Mutating an antibody against a DUF4440 domain-containing protein

Target, a DUF4440 domain-containing protein from Burkholderiaceae: MNAVAERSPALVAPDAQTLSRLRDLDAAMLALPQTEIAIDHLIHGGMYARTAHVPADQLVSGALLHRATVLVISGDVTVFTGTDAVRLTGFHILPGSAGRKQLFRTHTETHMTMVLRSDAQSVDEAEHEFTSEPELLMKSAGSVTITGEKA

Starting antibody Fv, numbered sequentially along each chain (H: heavy, L: light; unprefixed residues are the target's): VH: EVQLVESGGGVVQPGRSLRLSCAASGFTFSGYEMHWVRQAPGKGLEWVAVIWLDGSKKYYADSVKGRFTISRDNSKSTLYLQMNNLRAEDTAVYYCARSDVLSYFGSSGYTRLFDYWGQGTLVTVSS VL: QSVLTQPPSVSAAPGQKVTISCSGSSSNIGRNGVSWYQQLPGTAPKLLIYDNDERPSGIPDRFSGSKSGTSATLGITGLQTGDEADYYCGTLDSSGTGVVFGGGTKLTVL

Modelled complex:
Amino acid sequence: MNAVAERSPALVAPDAQTLSRLRDLDAAMLALPQTEIAIDHLIHGGMYARTAHVPADQLVSGALLHRATVLVISGDVTVFTGTDAVRLTGFHILPGSAGRKQLFRTHTETHMTMVLRSDAQSVDEAEHEFTSEPELLMKSAGSVTITGEKA
Amino acid sequence: EVQLVESGGGVVQPGRSLRLSCAASGFTFSGYEMHWVRQAPGKGLEWVAVIWLDGSKKYYADSVKGRFTISRDNSKSTLYLQMNNLRAEDTAVYYCARSDVLSYFGSSGYTRLFDYWGQGTLVTVSS
Amino acid sequence: QSVLTQPPSVSAAPGQKVTISCSGSSSNIGRNGVSWYQQLPGTAPKLLIYDNDERPSGIPDRFSGSKSGTSATLGITGLQTGDEADYYCGTLDSSGTGVVFGGGTKLTVL
Repeated sequence: MNAVAERSPALVAPDAQTLSRLRDLDAAMLALPQTEIAIDHLIHGGMYARTAHVPADQLVSGALLHRATVLVISGDVTVFTGTDAVRLTGFHILPGSAGRKQLFRTHTETHMTMVLRSDAQSVDEAEHEFTSEPELLMKSAGSVTITGEKA
Repeated sequence: EVQLVESGGGVVQPGRSLRLSCAASGFTFSGYEMHWVRQAPGKGLEWVAVIWLDGSKKYYADSVKGRFTISRDNSKSTLYLQMNNLRAEDTAVYYCARSDVLSYFGSSGYTRLFDYWGQGTLVTVSS
Repeated sequence: QSVLTQPPSVSAAPGQKVTISCSGSSSNIGRNGVSWYQQLPGTAPKLLIYDNDERPSGIPDRFSGSKSGTSATLGITGLQTGDEADYYCGTLDSSGTGVVFGGGTKLTVL
């Protein structure tokens, strides 16, 4: 079976001017009432997985991420890639470079899992590994699973 | 199920004021830029104003700057246009419309402008 | 006068095709996506095409869009009498904060 290659976008660090404009948007969004987003956390085998369960019709701006990640997306969502905005429908696995800044709009309920290498033994430790802006991370009402399994 | 419903139009004399409202439903109102666009009878579309999500930034067409004020109340999902010192050339159907702020970040062509419009409210400025 | 230039009218018979042009500059169409709006008589405008060539859900594929340089084109094939409407192009202005429209094109289906 020959698959037709569909290019999934890579998520990259934006340039300094774009990052400044994203900071202006952060300030505007922080002045608004915040939607509570359920976040599930998994630490297993030298990996940290962070799953956001985002309702339909949400605009989300997130932290600057210092680590490369794999992002798994299931839903209908427009994602800022670092240089452009791209609408993704269905199931996607995207590479994310260190330095990227999260910005997206969900059109339907969307599930997003970020996976990265981590030796952390707690969620707080993992979060401080991948960002210096933990206050910009979506707040959680979800589950935490830490297995103790080593890589 | 996105709905935008304008109200407040009517007949007024030049120099008077009107305030338009646009009631929004079916979407997260505070997550979108909102616009006013007008159309004079028998004429084309003319962009009037935009307001950012939190109301912190507002921009106007030169034809209305200094006379019109756009505002929003996110707790009521309502957009407003205060129109002062009205002139005959302000006679038009006024539409509210929404836009995706991600259009501001599209560098290669992503632009999602006015994906939903209200049905409009008529403002007639006549002596 | 309109910042974006469109022909004032076009016409064709049912079943035929037409194109509607929209001409701008490097500061608007040249760096921003183009949208097209259909306005049926007595109604509000409706988004027909966004991002130069994308169709919202519910828009049939006989409507198409394209952009080349500082110009955009709306194509309509298989014309139906219900397509008789005014068509507008629009994009971000040179400042990136406002919107500019074409003057509109009246399509007559004869």

All structures and effects described here come from computation, and none was measured experimentally.

1. Q: What does H:Leu113Met in CDR-H3 do to the starting design? A: Predicted affinity rises. Neither residue keeps contact with the target, so any effect is probably indirect. Nearby, H:Phe105 gains Thr18 and a backbone hydrogen bond with Ala85 but loses Leu25, an exchange that does not clearly explain the gain. This mutant becomes the current lead.

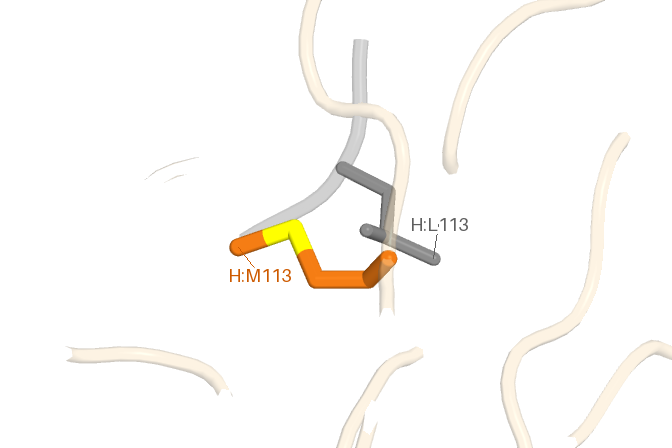
H:Leu113Met, with the old side chain gray and the new one orange; target residues, blue in other close-ups, are too distant to be drawn. The close-ups each come from a single predicted structure, whose polar contacts are dashed; a bond that most other predictions lack is treated as absent in the text.

2. Q: How does H:Thr28Asn in CDR-H1 compare with the current lead? A: Predicted affinity is essentially unchanged. Asparagine preserves the backbone-mediated hydrogen bonds with Asp57, though it loses threonine's link between the side chains. Either small polar residue seems adequate, and threonine stays.

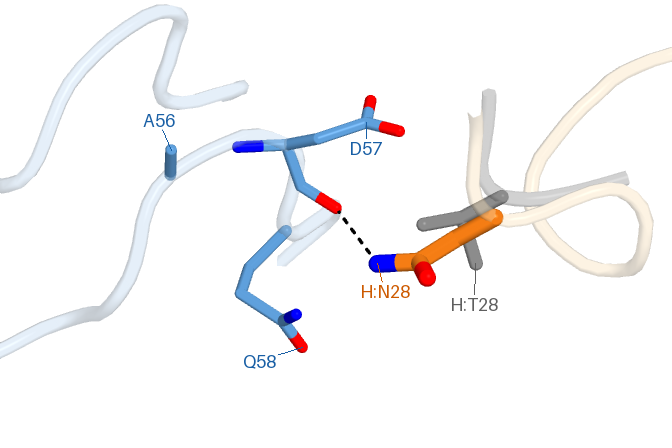
H:Thr28Asn beside target Ala56, Asp57 and Gln58.

3. Q: What follows from H:Tyr104Arg in CDR-H3? A: Predicted binding holds level. Tyrosine only grazes Arg21 on a target helix, and arginine finds no lasting partner, so little is lost or gained. The mutation is not kept.

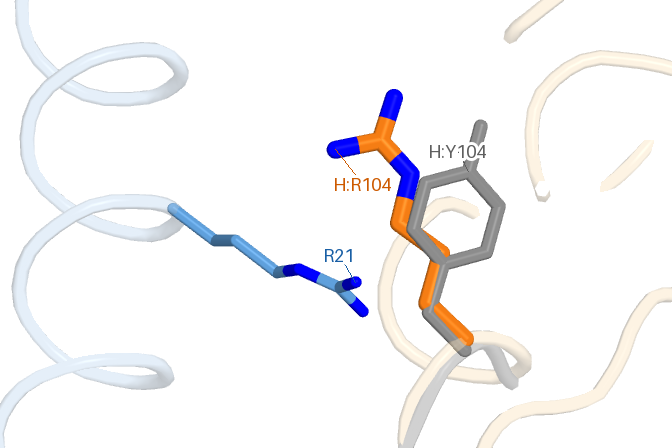
H:Tyr104Arg near target Arg21.

4. Q: And H:Tyr110Lys, further along that loop? A: Again, predicted affinity hardly moves. Tyrosine hydrogen-bonds to Thr18 and lies against Arg21, while lysine does neither, suggesting that these contacts are dispensable. The current lead stands.

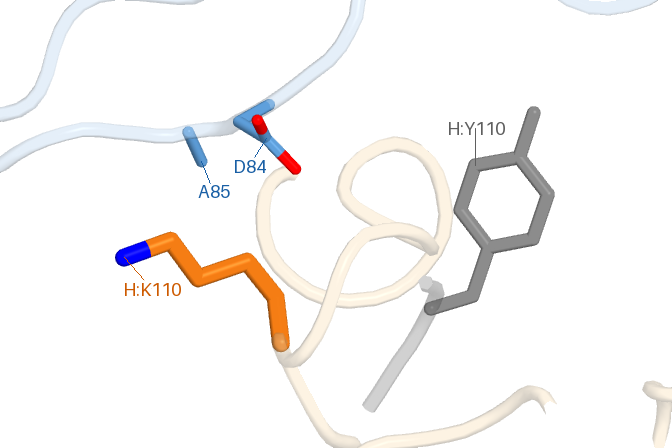
H:Tyr110Lys with target Asp84 and Ala85, the old binder overlaid on the new pose.

5. Q: What happens with H:Tyr104Trp? A: It is predicted to strengthen binding. Where tyrosine just reaches Arg21, tryptophan rests against both Arg21 and Leu25. Its broader ring plausibly covers nonpolar helix surface that neither tyrosine nor arginine uses well. This mutant, which retains H:Met113, is now the current lead.

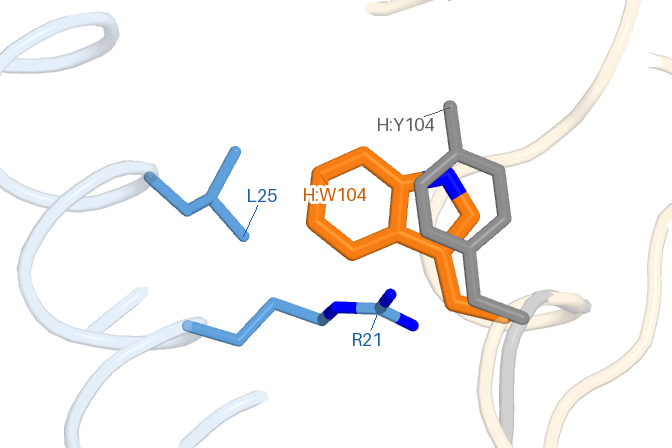
H:Tyr104Trp with target Arg21 and Leu25.

6. Q: How does H:Tyr32Met in CDR-H1 fare? A: Predicted affinity falls. Tyrosine lies along Arg105 and hydrogen-bonds to both it and Asp57, on the target's strands. Methionine still touches Arg105 but has no hydroxyl, and the loss of both bonds likely accounts for the decline. Tyrosine stays.

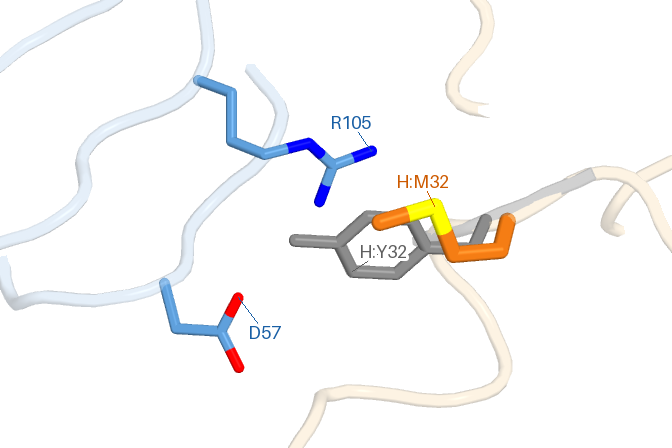
H:Tyr32Met with target Asp57 and Arg105.

7. Q: What is the effect of H:Phe105Tyr in CDR-H3? A: It is predicted to diminish binding. Both rings contact Thr18, Leu22, Phe80, Asp84 and Leu103, and the mutant even adds a backbone hydrogen bond with Ala85. The hydroxyl may be costly to bury in this largely hydrophobic site between helix and strands. H:Trp104 also loses Leu25. The mutant is dropped.

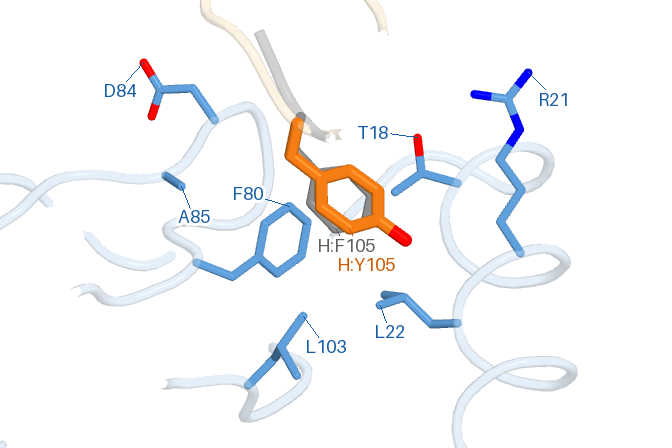
H:Phe105Tyr among target Thr18, Leu22, Phe80, Asp84 and Leu103.

8. Q: What does H:Tyr110Gln do? A: Predicted affinity stays about the same. Glutamine remains against Arg21 but gives up the hydrogen bond to Thr18. Like the lysine mutant, it points to a tolerant position. The current lead keeps tyrosine.

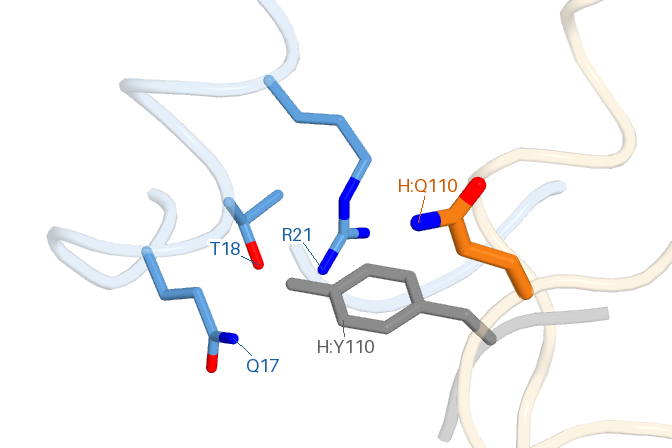
H:Tyr110Gln near target Gln17, Thr18 and Arg21.

9. Q: How does the antibody respond to H:Phe105Glu? A: The mutation is predicted to weaken binding. Glutamate holds none of the ring's contacts, presumably because a charged group prefers water to the surroundings of Leu22, Phe80 and Leu103. A new salt bridge from H:Lys57 to Asp24 does not compensate, and the mutant is set aside.

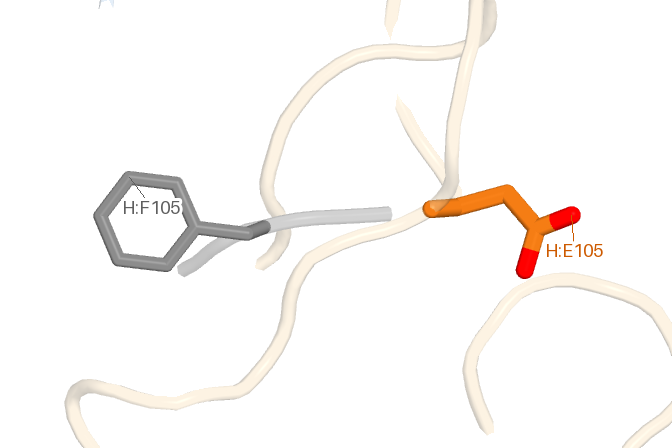
H:Phe105Glu, the old binder overlaid on the new pose, with no target residue near enough to be drawn.

10. Q: What about H:Ser56Trp in CDR-H2? A: Predicted affinity falls sharply. Serine brushes Ala28, whereas tryptophan settles nowhere on the target, and H:Trp52 loses its own contact with Ala28. The bulky ring may disturb the loop, but these small contact changes do not explain so large a drop. Serine stays.

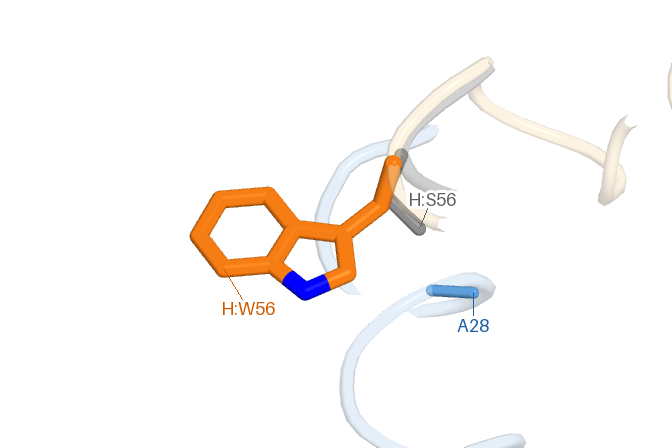
H:Ser56Trp near target Ala28.

11. Q: What comes of H:Ser103Tyr + H:Phe105Trp in CDR-H3? A: Together they are predicted to boost binding. H:Tyr103 reaches Thr78 and Ala85, where serine had no partner. H:Trp105 keeps Thr18, Leu22 and Phe80, adding Arg21 while losing Asp84 and Leu103. Wider aromatic coverage is a plausible cause, though neither mutation can be credited alone. Both pass into the current lead.

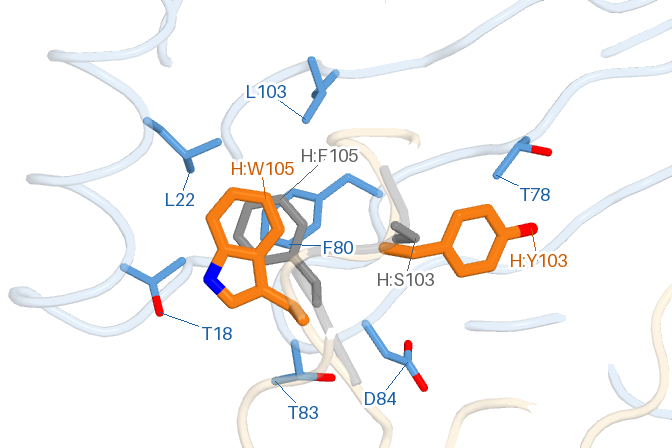
H:Ser103Tyr + H:Phe105Trp with target Thr18, Leu22, Thr78 and Phe80.

12. Q: Where does H:Gly31Ala + H:Asp100Glu, in CDR-H1 and CDR-H3, leave the design? A: It is predicted to weaken binding greatly. Alanine keeps the backbone hydrogen bond to Arg105 and adds contact with Leu59. Glutamate keeps the salt bridge to Arg105 but lacks aspartate's snug fit against it. H:Leu102 also loses Ala85, and H:Tyr103 loses Thr78. The extra carbons may crowd this region, but blame cannot be divided between them. Neither mutation is kept.

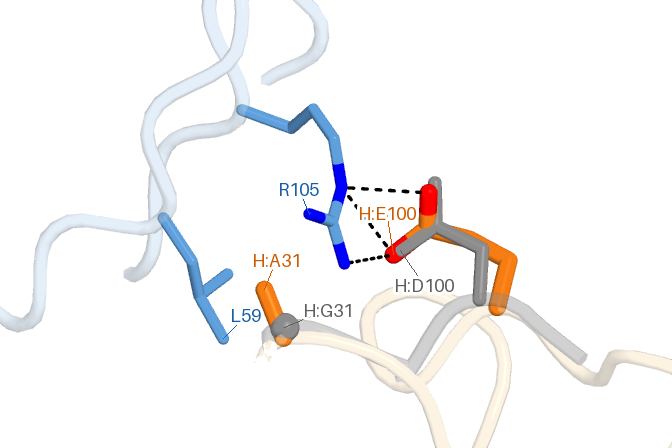
H:Gly31Ala + H:Asp100Glu with target Leu59 and Arg105.

13. Q: What does H:Asp54Tyr in CDR-H2 bring? A: A steep fall in predicted affinity. Aspartate nestles against Ala28, Ala31 and Leu32 at the end of a helix, while tyrosine retains only Ala31. The antibody shifts on the target, and H:Thr28 loses its hydrogen bonds to Asp57. The ring may not fit the original arrangement. The current lead remains.

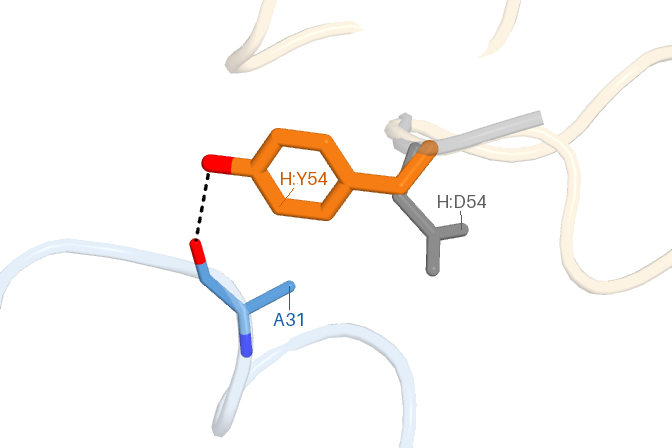
H:Asp54Tyr near target Ala31, the old binder overlaid on the new pose.

14. Q: How does H:Leu102Tyr + H:Tyr103Ser compare? A: The pair is predicted to diminish binding. H:Leu102 sits against Thr78, Val79, Phe80, Ala85, Leu103, Phe104 and Arg105 on the strands; tyrosine keeps only Thr78, Ala85 and Arg105. Restoring serine also removes the contacts of H:Tyr103 with Thr78 and Ala85. Either loss of nonpolar contact could be responsible, and both mutations are discarded.

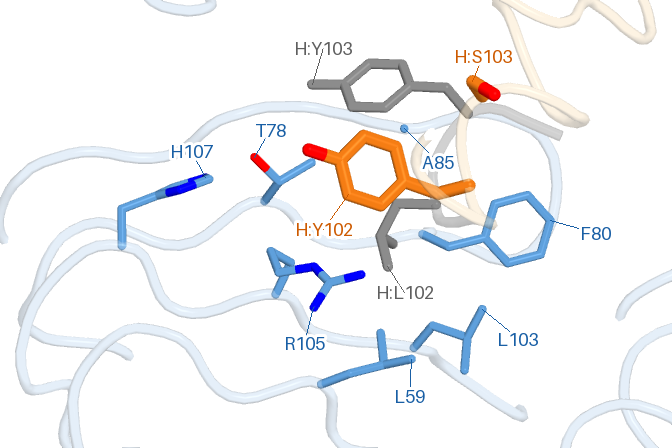
H:Leu102Tyr + H:Tyr103Ser with target Thr78, Phe80, Ala85, Leu103 and Arg105.

15. Q: What results from H:Ser107Asp in CDR-H3? A: Predicted binding is much the same. Serine only skims Asp84 in a target loop, and aspartate puts a second negative charge close by. Surrounding water may soften the repulsion. Serine is retained.

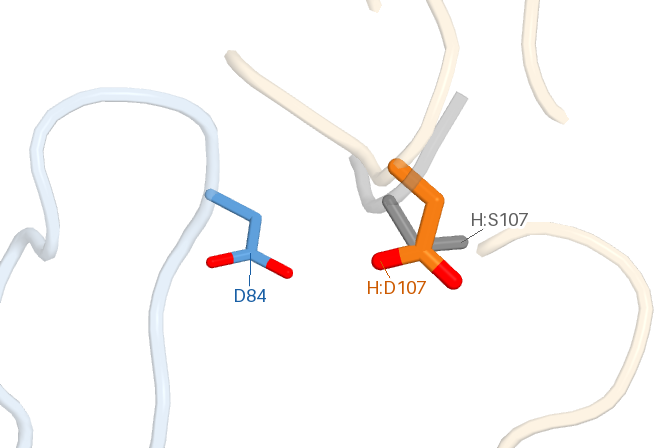
H:Ser107Asp beside target Asp84.

16. Q: What is the outcome of H:Asp54Asn + H:Asp100Asn? A: Predicted affinity falls. H:Asn54 makes only glancing contact with Ala31, and uncharged H:Asn100 loses the salt bridge and all contact with Arg105. The antibody shifts, breaking the bonds from H:Thr28 to Asp57. The missing salt bridge is a plausible cause, but the tyrosine mutant suggests that H:54 is sensitive too. The current lead is unchanged.

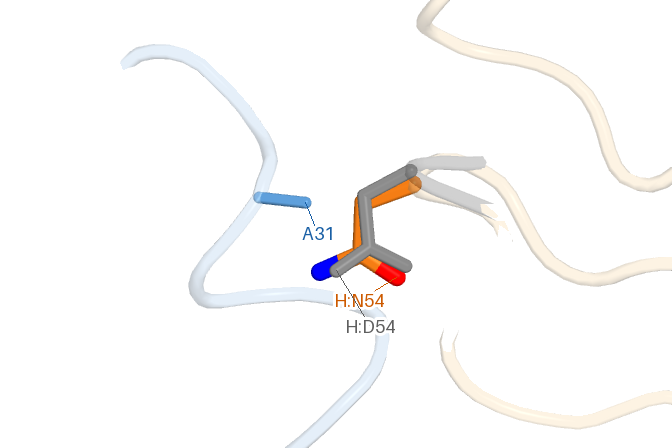
H:Asp54Asn near target Ala31, the old binder overlaid on the new pose.

The best design is mutant 11, carrying H:Ser103Tyr + H:Tyr104Trp + H:Phe105Trp + H:Leu113Met. Its predicted affinity is far above that of the start, and its interface is modelled with confidence.

Final sequence: VH: EVQLVESGGGVVQPGRSLRLSCAASGFTFSGYEMHWVRQAPGKGLEWVAVIWLDGSKKYYADSVKGRFTISRDNSKSTLYLQMNNLRAEDTAVYYCARSDVLYWWGSSGYTRMFDYWGQGTLVTVSS VL: QSVLTQPPSVSAAPGQKVTISCSGSSSNIGRNGVSWYQQLPGTAPKLLIYDNDERPSGIPDRFSGSKSGTSATLGITGLQTGDEADYYCGTLDSSGTGVVFGGGTKLTVL

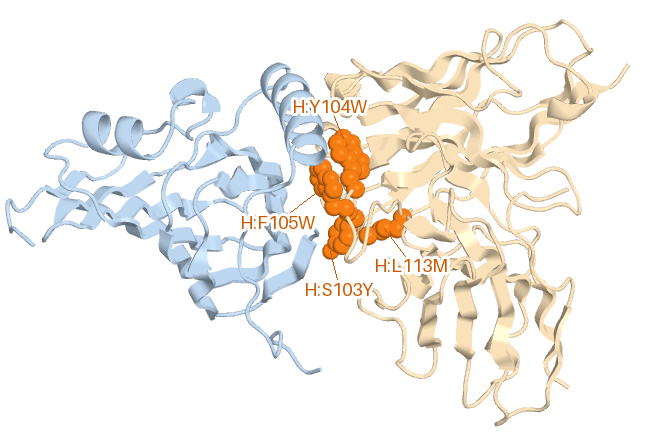
The final complex, with the target pale blue, the binder pale orange and side chains that differ from the start as orange spheres.

For this target, the predictions favor a hydrophobic CDR-H3 spanning helix and strands: leucine at H:102 against the strands, tryptophan at H:104 over Leu25, and the pairing of tyrosine at H:103 with tryptophan at H:105, the latter against Leu22 and Phe80. Methionine at H:113 is preferred despite not touching the target.

Around Asp57 and Arg105, they favor a small polar residue at H:28, a hydrogen-bonding tyrosine at H:32, and glycine at H:31 together with aspartate at H:100. Aspartate at H:54 suits the end of the helix, while H:107 and H:110 tolerate the polar replacements tried.

The predictions argue against tyrosine or glutamate at H:105, large rings at H:54 or H:56, enlarging H:31 and H:100 together, and neutralizing H:54 and H:100 together.